Designing an antibody Fv against a PqqD family protein

The target is a PqqD family protein from a Dermatophilaceae bacterium, possibly one domain of it: MTDPVVTATEVADALVGDDGAVVLVVSGGQHHVLRLSLLGQAIREIAATGVPMSRLTDELVGRFGGAGADPAADVVALVNQLESAGLVRVDG

The starting Fv has a heavy chain (HC) and a light chain (LC): VH: EVQLQQSGPELVKPGASVKISCKASGYTFTKSKMNWMKQSPEKSLEWIGEINAKTGVTTDNQKFKAKATLTVDKSSSTAYMQLKSLTSEDSAVYYCARGELLYWGQGTSVTVSS VL: DIVLTQSPASLAVSLGQRATISCRASESLKGVDGNYLQWYQQKPGQPPKVLIYAALFRISGVPARFSGSGSGTDFSLNIHPVEEDDIAMYFCQQGIQFPLTFGGGTKLEIK

The predicted pose of the binder on its target:
């Protein structure tokens, strides 16, 4: 597949505002409190029920303007960071 | 459109207090935090603190804790900063800014003169 | 407190050339969802205007000649080609931890 699907993971609790969020993630029986910026929360909102990576990129560019020289690569890097933190998963 | 309208310039005497307002429009006031910054002519910007517009809870820069008091009036969508015991070193432009500092008010000039 | 060190403090660039402004943080600005670093432009008598969000994202309406790069502790704002309208002060700002802090600023002039 050339366009993987990004899906926000379920979190144990969240305080969501217009400035971002604070989320509670339970992993291995441990509670982790993670702070998300407006960008991180926007990614999770767009990906709530699954979104192709290419469409996620288009949505973020629409909300925040163009990223540097290669918006697609920048968004892929962000998604990988979020996946490593357990906040999204990537299928495909 | 997000707008932050600040109160006008203040010329005040040493030892006085001033209360600067920041009226918000174009978004849900209680869903964001309001930040305040100081900019002196020869210094970089300094963050004073933020206030959660829903709860009234503040996070203050310790440097300004004795100088500045942040409040909100939810019914008028207005944030306030009171500066007390003014000295010439408080002469600056003060800004409000929403959330992650993406939207700024126009600034309020405070001049403290003897 | 996180110290942001901008360099240079002042630079003069010919029209059409490239301006590069550096911001170095005393601690990493990298969170789970990217870097917490913004770039601002400020012209005399005006509030700061955000140009770059999260180190990399150019805010809608900001000309494509502005771009941001970097991660962790080392960040750059690039302006190419430089135009007359770009005469201003430029600031970086970190949002990863309180107190929020700003760089000392870089003055861009046209020579």
């Amino acid at each position: 597949m050339t366009d993987p699907v990004v899906t926000a993971t379920e979190v144990a609790d969240a305080l969501v505002g217009d400035d971002g969020a604070v989320v509670l993630v339970v992993s291995g029986g441990q509670h982790h409190v993670l702070r998300l910026s407006l960008l991180g929360q926007a990614i999770r909102e767009i990906a709530a029920t699954g979104v192709p990576m290419s469409r996620l990129t288009d949505e973020l560019v629409g909300r925040f303007g163009g990223a540097g020289a290669d918006p697609a690569a920048d968004v892929v890097a962000l998604v990988n960071q979020l996946e490593s933190a357990g906040l999204v998963r990537v299928d495909g | 459109e997000v707008q932050l309208q600040q109160s006008g310039p203040e010329l005040v005497k040493p030892g006085a207090s001033v209360k600067i307002s920041c009226k918000a429009s174009g978004y849900t006031f209680t869903k964001s935090k309001m930040n305040w910054m100081k900019q002196s002519p020869e210094k970089s910007l300094e963050w004073i603190g933020e206030i959660n517009a829903k709860t009234g809870v503040t996070t203050d820069n310790q440097k300004f804790k004795a100088k500045a008091t942040l409040t909100v009036d939810k019914s008028s969508s207005t944030a306030y900063m009171q500066l007390k015991s003014l000295t010439s070193e408080d002469s600056a432009v003060y800004y409000c800014a929403r959330g992650e500092l993406l939207y700024w008010g126009q600034g309020t000039s405070v001049t403290v003169s003897s | 407190d996180i110290v942001l060190t901008q360099s240079p403090a002042s630079l003069a660039v010919s029209l059409g050339q490239r301006a590069t402004i550096s911001c170095r943080a005393s601690e990493s600005l990298k969170g789970v969802d990217g870097n917490y670093l913004q770039w601002y432009q400020q012209k005399p008598g005006q509030p700061p205007k955000v140009l770059i969000y999260a180190a990399l994202f150019r805010i809608s309406g900001v000309p494509a000649r502005f771009s941001g790069s970097g991660s962790g502790t080392d960040f750059s704002l690039n302006i190419h080609p430089v135009e007359e309208d770009d005469i201003a002060m430029y600031f970086c700002q970190q949002g990863i931890q309180f107190p929020l802090t700003f760089g000392g600023g870089t003055k861009l002039e046209i020579k």

Numbering runs sequentially along each chain. Initially, the HC grips the target's acidic loop at D18 and D19. The LC follows target residues 35 to 40 and covers a hydrophobic helical patch around L39, F64 and L78. All structures and changes in binding here are predictions, with nothing measured. Each variant is compared with the parent, the best design so far.

1. What does LC R58A do in CDR-L2? The modelled interface improves. The arginine rested against target G66; alanine gives up that contact but keeps the hydrogen bond between their backbones. The long, charged side chain seems dispensable, though the contacts do not explain the gain. This variant becomes the parent.

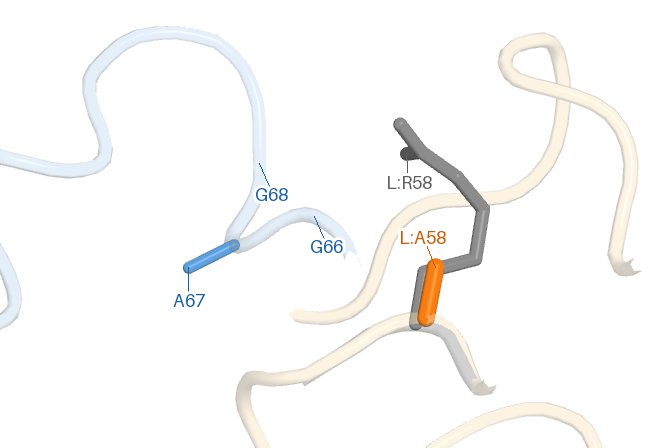
LC R58A near target G66, A67 and G68, with the old side chain gray, the new one orange and the target blue. In every panel, a dashed line is a polar contact in that particular model; the description keeps to bonds found in a majority of the models.

2. How does LC G31L+G34D+Y53S+L56P fare? It is far inferior by the score, and no reliable pose emerges. In the parent, LC G31 hydrogen-bonds to target Q81, LC G34 lies nearby, LC Y53 covers target L39 and F64, and LC L56 meets target D74. Losing the ring could matter, as could restricting loops by removing glycines and adding proline.

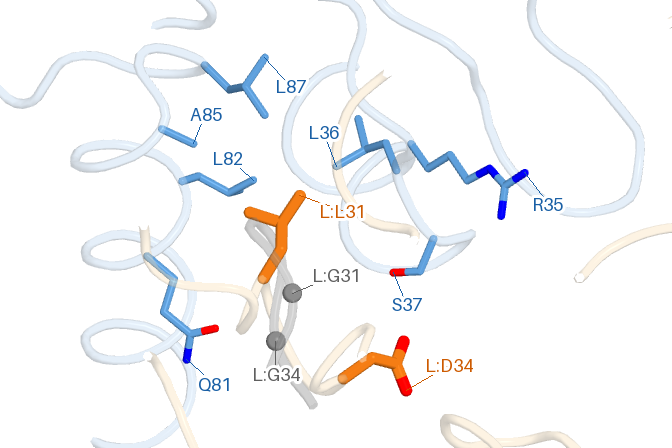
LC G31L+G34D with target R35 to S37, Q81, L82 and A85.

3. What happens with LC A58L? The modelled interface deteriorates. Leucine keeps the backbone bond to target G66 and adds one to G65, while CDR-L1 also gains hydrogen bonds, so the contacts do not account for the decline. Since alanine outperforms both arginine and leucine, a small side chain may suit this spot.

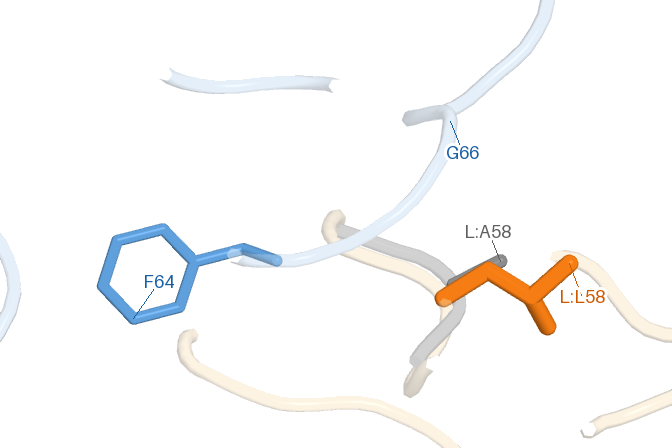
LC A58L beside target F64 and G66.

4. And LC Y36E, in CDR-L1? By the score it is far inferior, with no dependable pose. Tyrosine lay against target S37 and hydrogen-bonded to its backbone. Glutamate might seem a good partner for nearby target R35, but it lacks the broad ring that probably supports this contact.

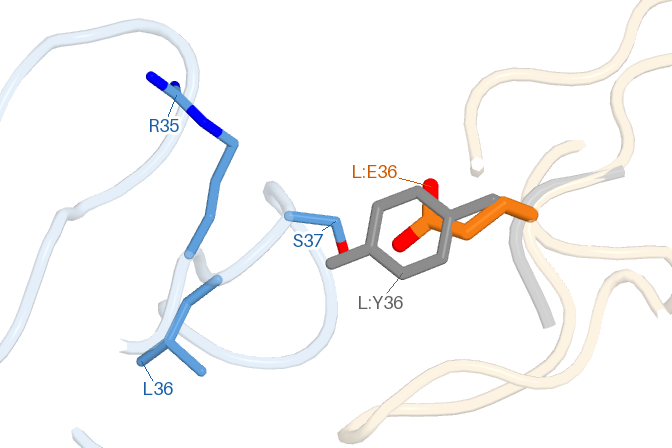
LC Y36E beside target R35, L36 and S37.

5. What comes of LC Y36W+Y53D+L56F? The modelled interface deteriorates sharply. LC W36 spreads over target R35 to S37 and LC F56 reaches target L78, but LC D53 only grazes target L39, losing the tyrosine's backbone bond and its contact with F64. HC S32 also loses its bond to target D19. A charge facing the hydrophobic patch is the likeliest cause, though it is not isolated here.

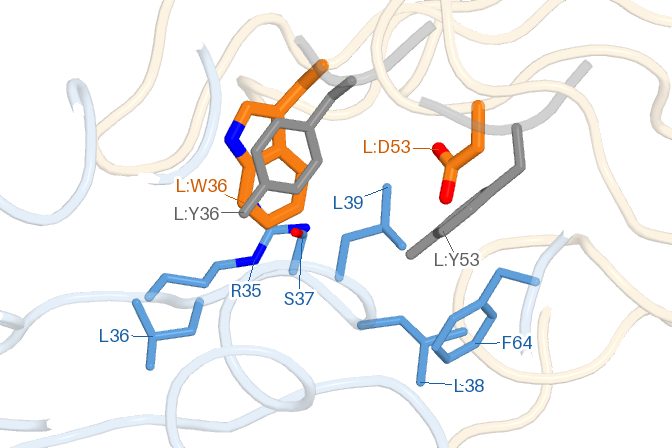
LC Y36W+Y53D with target R35 to L39 and F64.

6. Where does LC G34R+Y53S+I59Q lead? To a variant far inferior by the score, whose placement is uncertain. LC G34 only brushed target L78 and Q81, and LC I59 brushed target F64. Arginine may crowd the former site, while serine and glutamine probably offer F64 too little nonpolar surface.

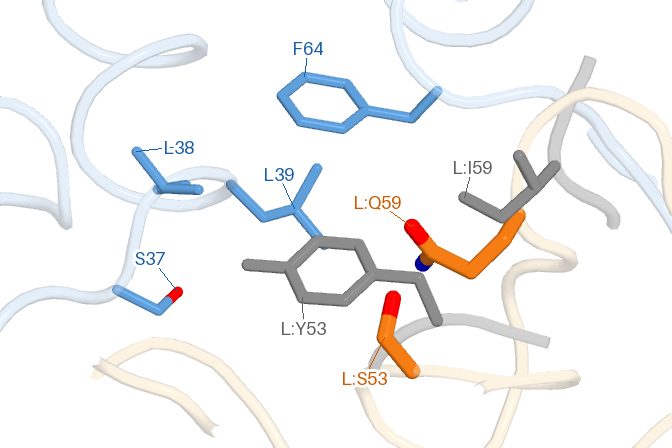
LC Y53S+I59Q near target S37, L38, L39 and F64.

7. What is the effect of LC F57L, in CDR-L2? The modelled interface deteriorates greatly. Phenylalanine touched target L39, L60, F64 and A67; leucine reaches only L39. Both are hydrophobic, so the pocket apparently needs the size and shape of a ring as well.

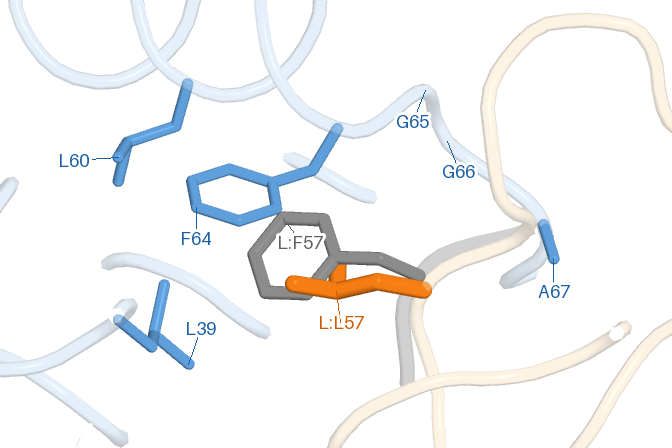
LC F57L with target L39, L60 and F64 to A67.

8. What about HC S32H+E100M with LC I59L? The combination is far inferior by the score and yields no trustworthy pose. HC S32 hydrogen-bonded to target D19, and HC E100 to the backbone of target L38. Methionine is a poor substitute for a carboxylate, and histidine may not fit where serine did. The part played by LC I59L, near target F64, cannot be separated.

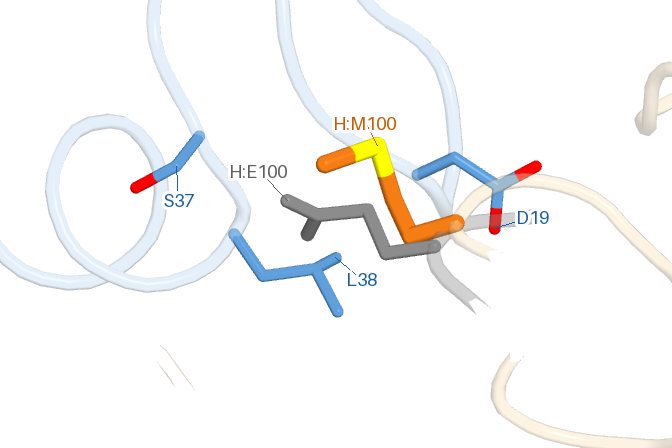
HC E100M with target D19, S37 and L38.

9. How does HC S32G+G99D with LC Y53F compare? Again the modelled interface deteriorates severely, leaving no credible pose. The hydroxyls that bonded to target D19 and the L39 backbone both disappear. HC G99D also puts a negative charge near target D19, inviting repulsion. Any of these could be responsible.

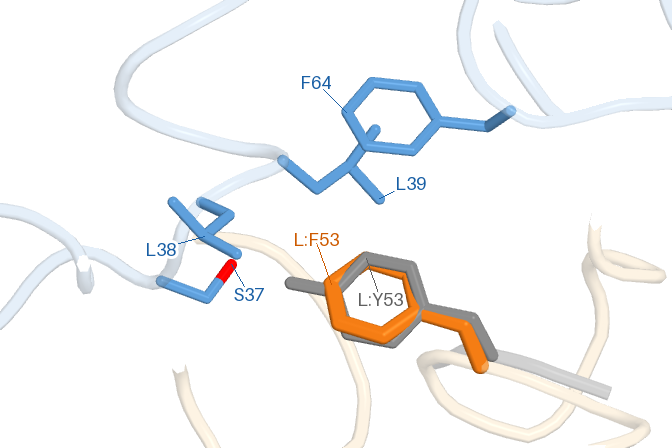
LC Y53F beside target S37, L38, L39 and F64.

10. What follows from HC S32N with LC D33F+F57K? The variant is far inferior by the score and cannot be placed reliably. LC D33 hydrogen-bonded to target S37, which phenylalanine's side chain cannot do. LC F57K swaps the pocket's ring for a charge, and HC S32N alters the partner of target D19. Several anchors are probably disturbed together.

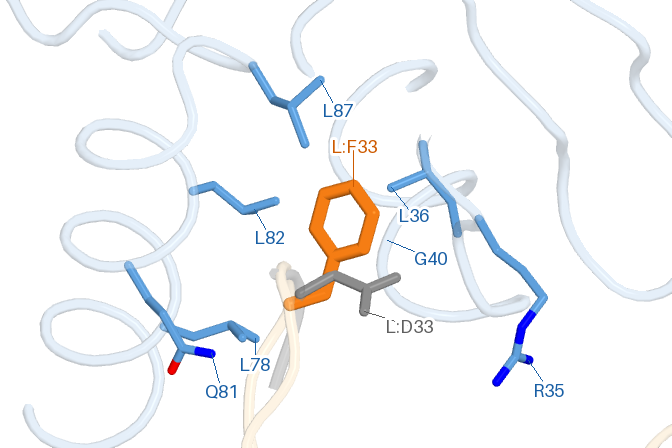
LC D33F, laid onto the parent's pose, with target R35, L36, G40, L78 and L82.

11. What do we get from LC K30T+V32E+A58H? The modelled interface deteriorates markedly. LC T30 scarcely reaches target Q81, where lysine made contact. LC E32 still meets target A85, but sets a charge against a nonpolar residue. LC H58 bonds to and rests on target G66, returning bulk to a position that seems to prefer little. The contacts identify no single cause.

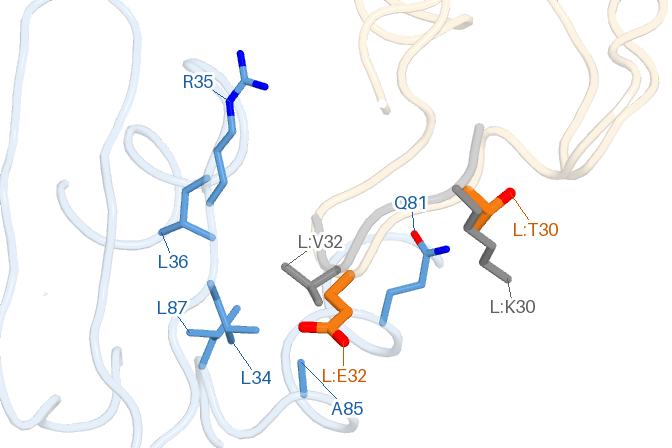
LC V32E+K30T with target L34 to L36, Q81, A85 and L87.

12. What happens with HC K31R and LC L29V+I96L? This variant is superior by the score and becomes the parent. HC R31 keeps lysine's contacts with target D18 and adds a salt bridge. LC position 29 has no persistent target contact before or after, and LC L96 retains the backbone bond to target R35. The salt bridge is the visible difference, but that does not establish it as the cause.

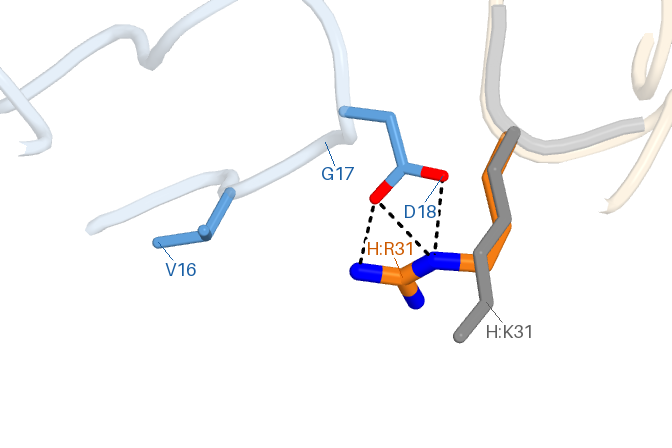
HC K31R beside target V16, G17 and D18.

13. How does LC K30L+Y36W+F57W+I59L fare? The modelled interface improves, and all four substitutions carry forward. LC W57 keeps target L39, F64 and A67 and, while leaving L78, reaches L60, V61 and V75. LC L59 now sits against target F64. LC W36 trades hydrogen bonds for broader contact with target R35 to S37, and LC F98 also meets R35, whereas LC L30 hardly touches target Q81. Fuller hydrophobic packing plausibly explains the gain, though the credit cannot be divided.

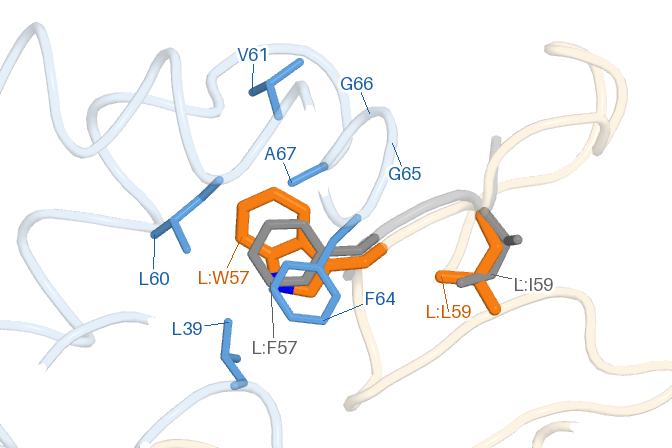
LC F57W+I59L with target L39, L60, V61 and F64 to A67.

14. What does the reversal HC R31K do? The score is essentially unchanged, and the parent keeps arginine. The salt bridge to target D18 goes, while the backbone bond and packing remain. That bridge evidently adds little here, so the gain in variant 12 may owe something to its LC substitutions.

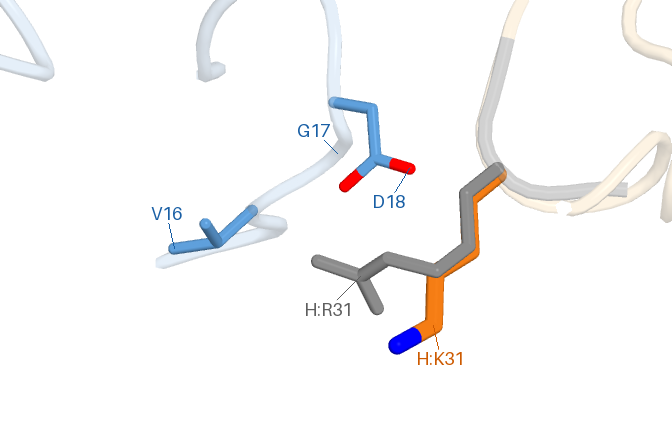
HC R31K beside target V16, G17 and D18.

15. And LC Y53E, in the framework? The modelled interface deteriorates steeply. Tyrosine bonded to the backbone of target L38 and L39 and covered L39 and F64; glutamate merely grazes L38. LC W57 gains contacts, but LC L59 leaves target F64, and HC S32 and R98 lose their bonds to the acidic loop. This lone substitution suggests that the tyrosine helps position both chains.

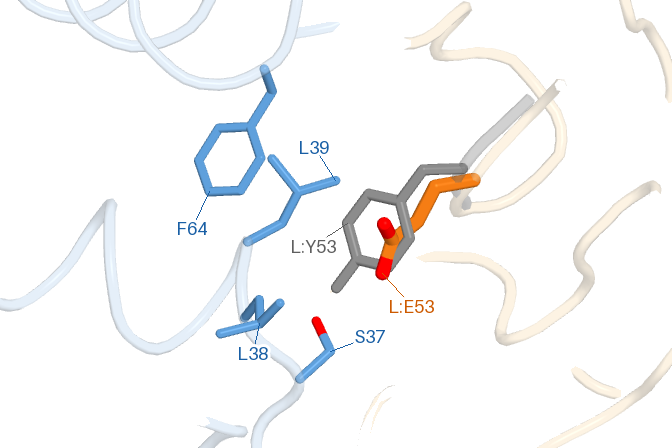
LC Y53E beside target S37, L38, L39 and F64.

The best design is variant 13, carrying HC K31R and LC L29V+K30L+Y36W+F57W+R58A+I59L+I96L. It has a confidently predicted interface and is far superior to the start by the score.

Its sequence is: VH: EVQLQQSGPELVKPGASVKISCKASGYTFTRSKMNWMKQSPEKSLEWIGEINAKTGVTTDNQKFKAKATLTVDKSSSTAYMQLKSLTSEDSAVYYCARGELLYWGQGTSVTVSS VL: DIVLTQSPASLAVSLGQRATISCRASESVLGVDGNWLQWYQQKPGQPPKVLIYAALWALSGVPARFSGSGSGTDFSLNIHPVEEDDIAMYFCQQGLQFPLTFGGGTKLEIK

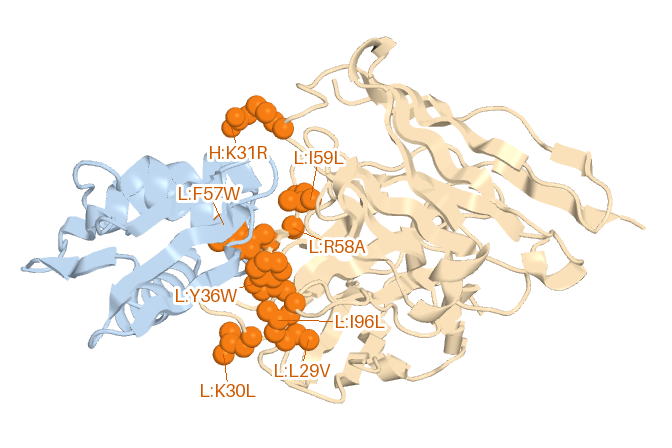
The final complex, with the target pale blue, the binder pale orange and side chains that differ from the start as orange spheres.

What, then, does this target want? The predictions favor a large aromatic at LC 57 and tyrosine at LC 53 against the target's L39 and F64 patch, a ring at LC 36 over target S37, and a small residue at LC 58. They also support keeping LC D33 and HC S32 and E100 as hydrogen-bonding partners, although these change only in combinations. Near target D18, HC R98 keeps its salt bridge, and either lysine or arginine serves at HC 31. They disfavor acidic residues at LC 36 or 53, a smaller side chain at LC 57, and bulk at LC 58.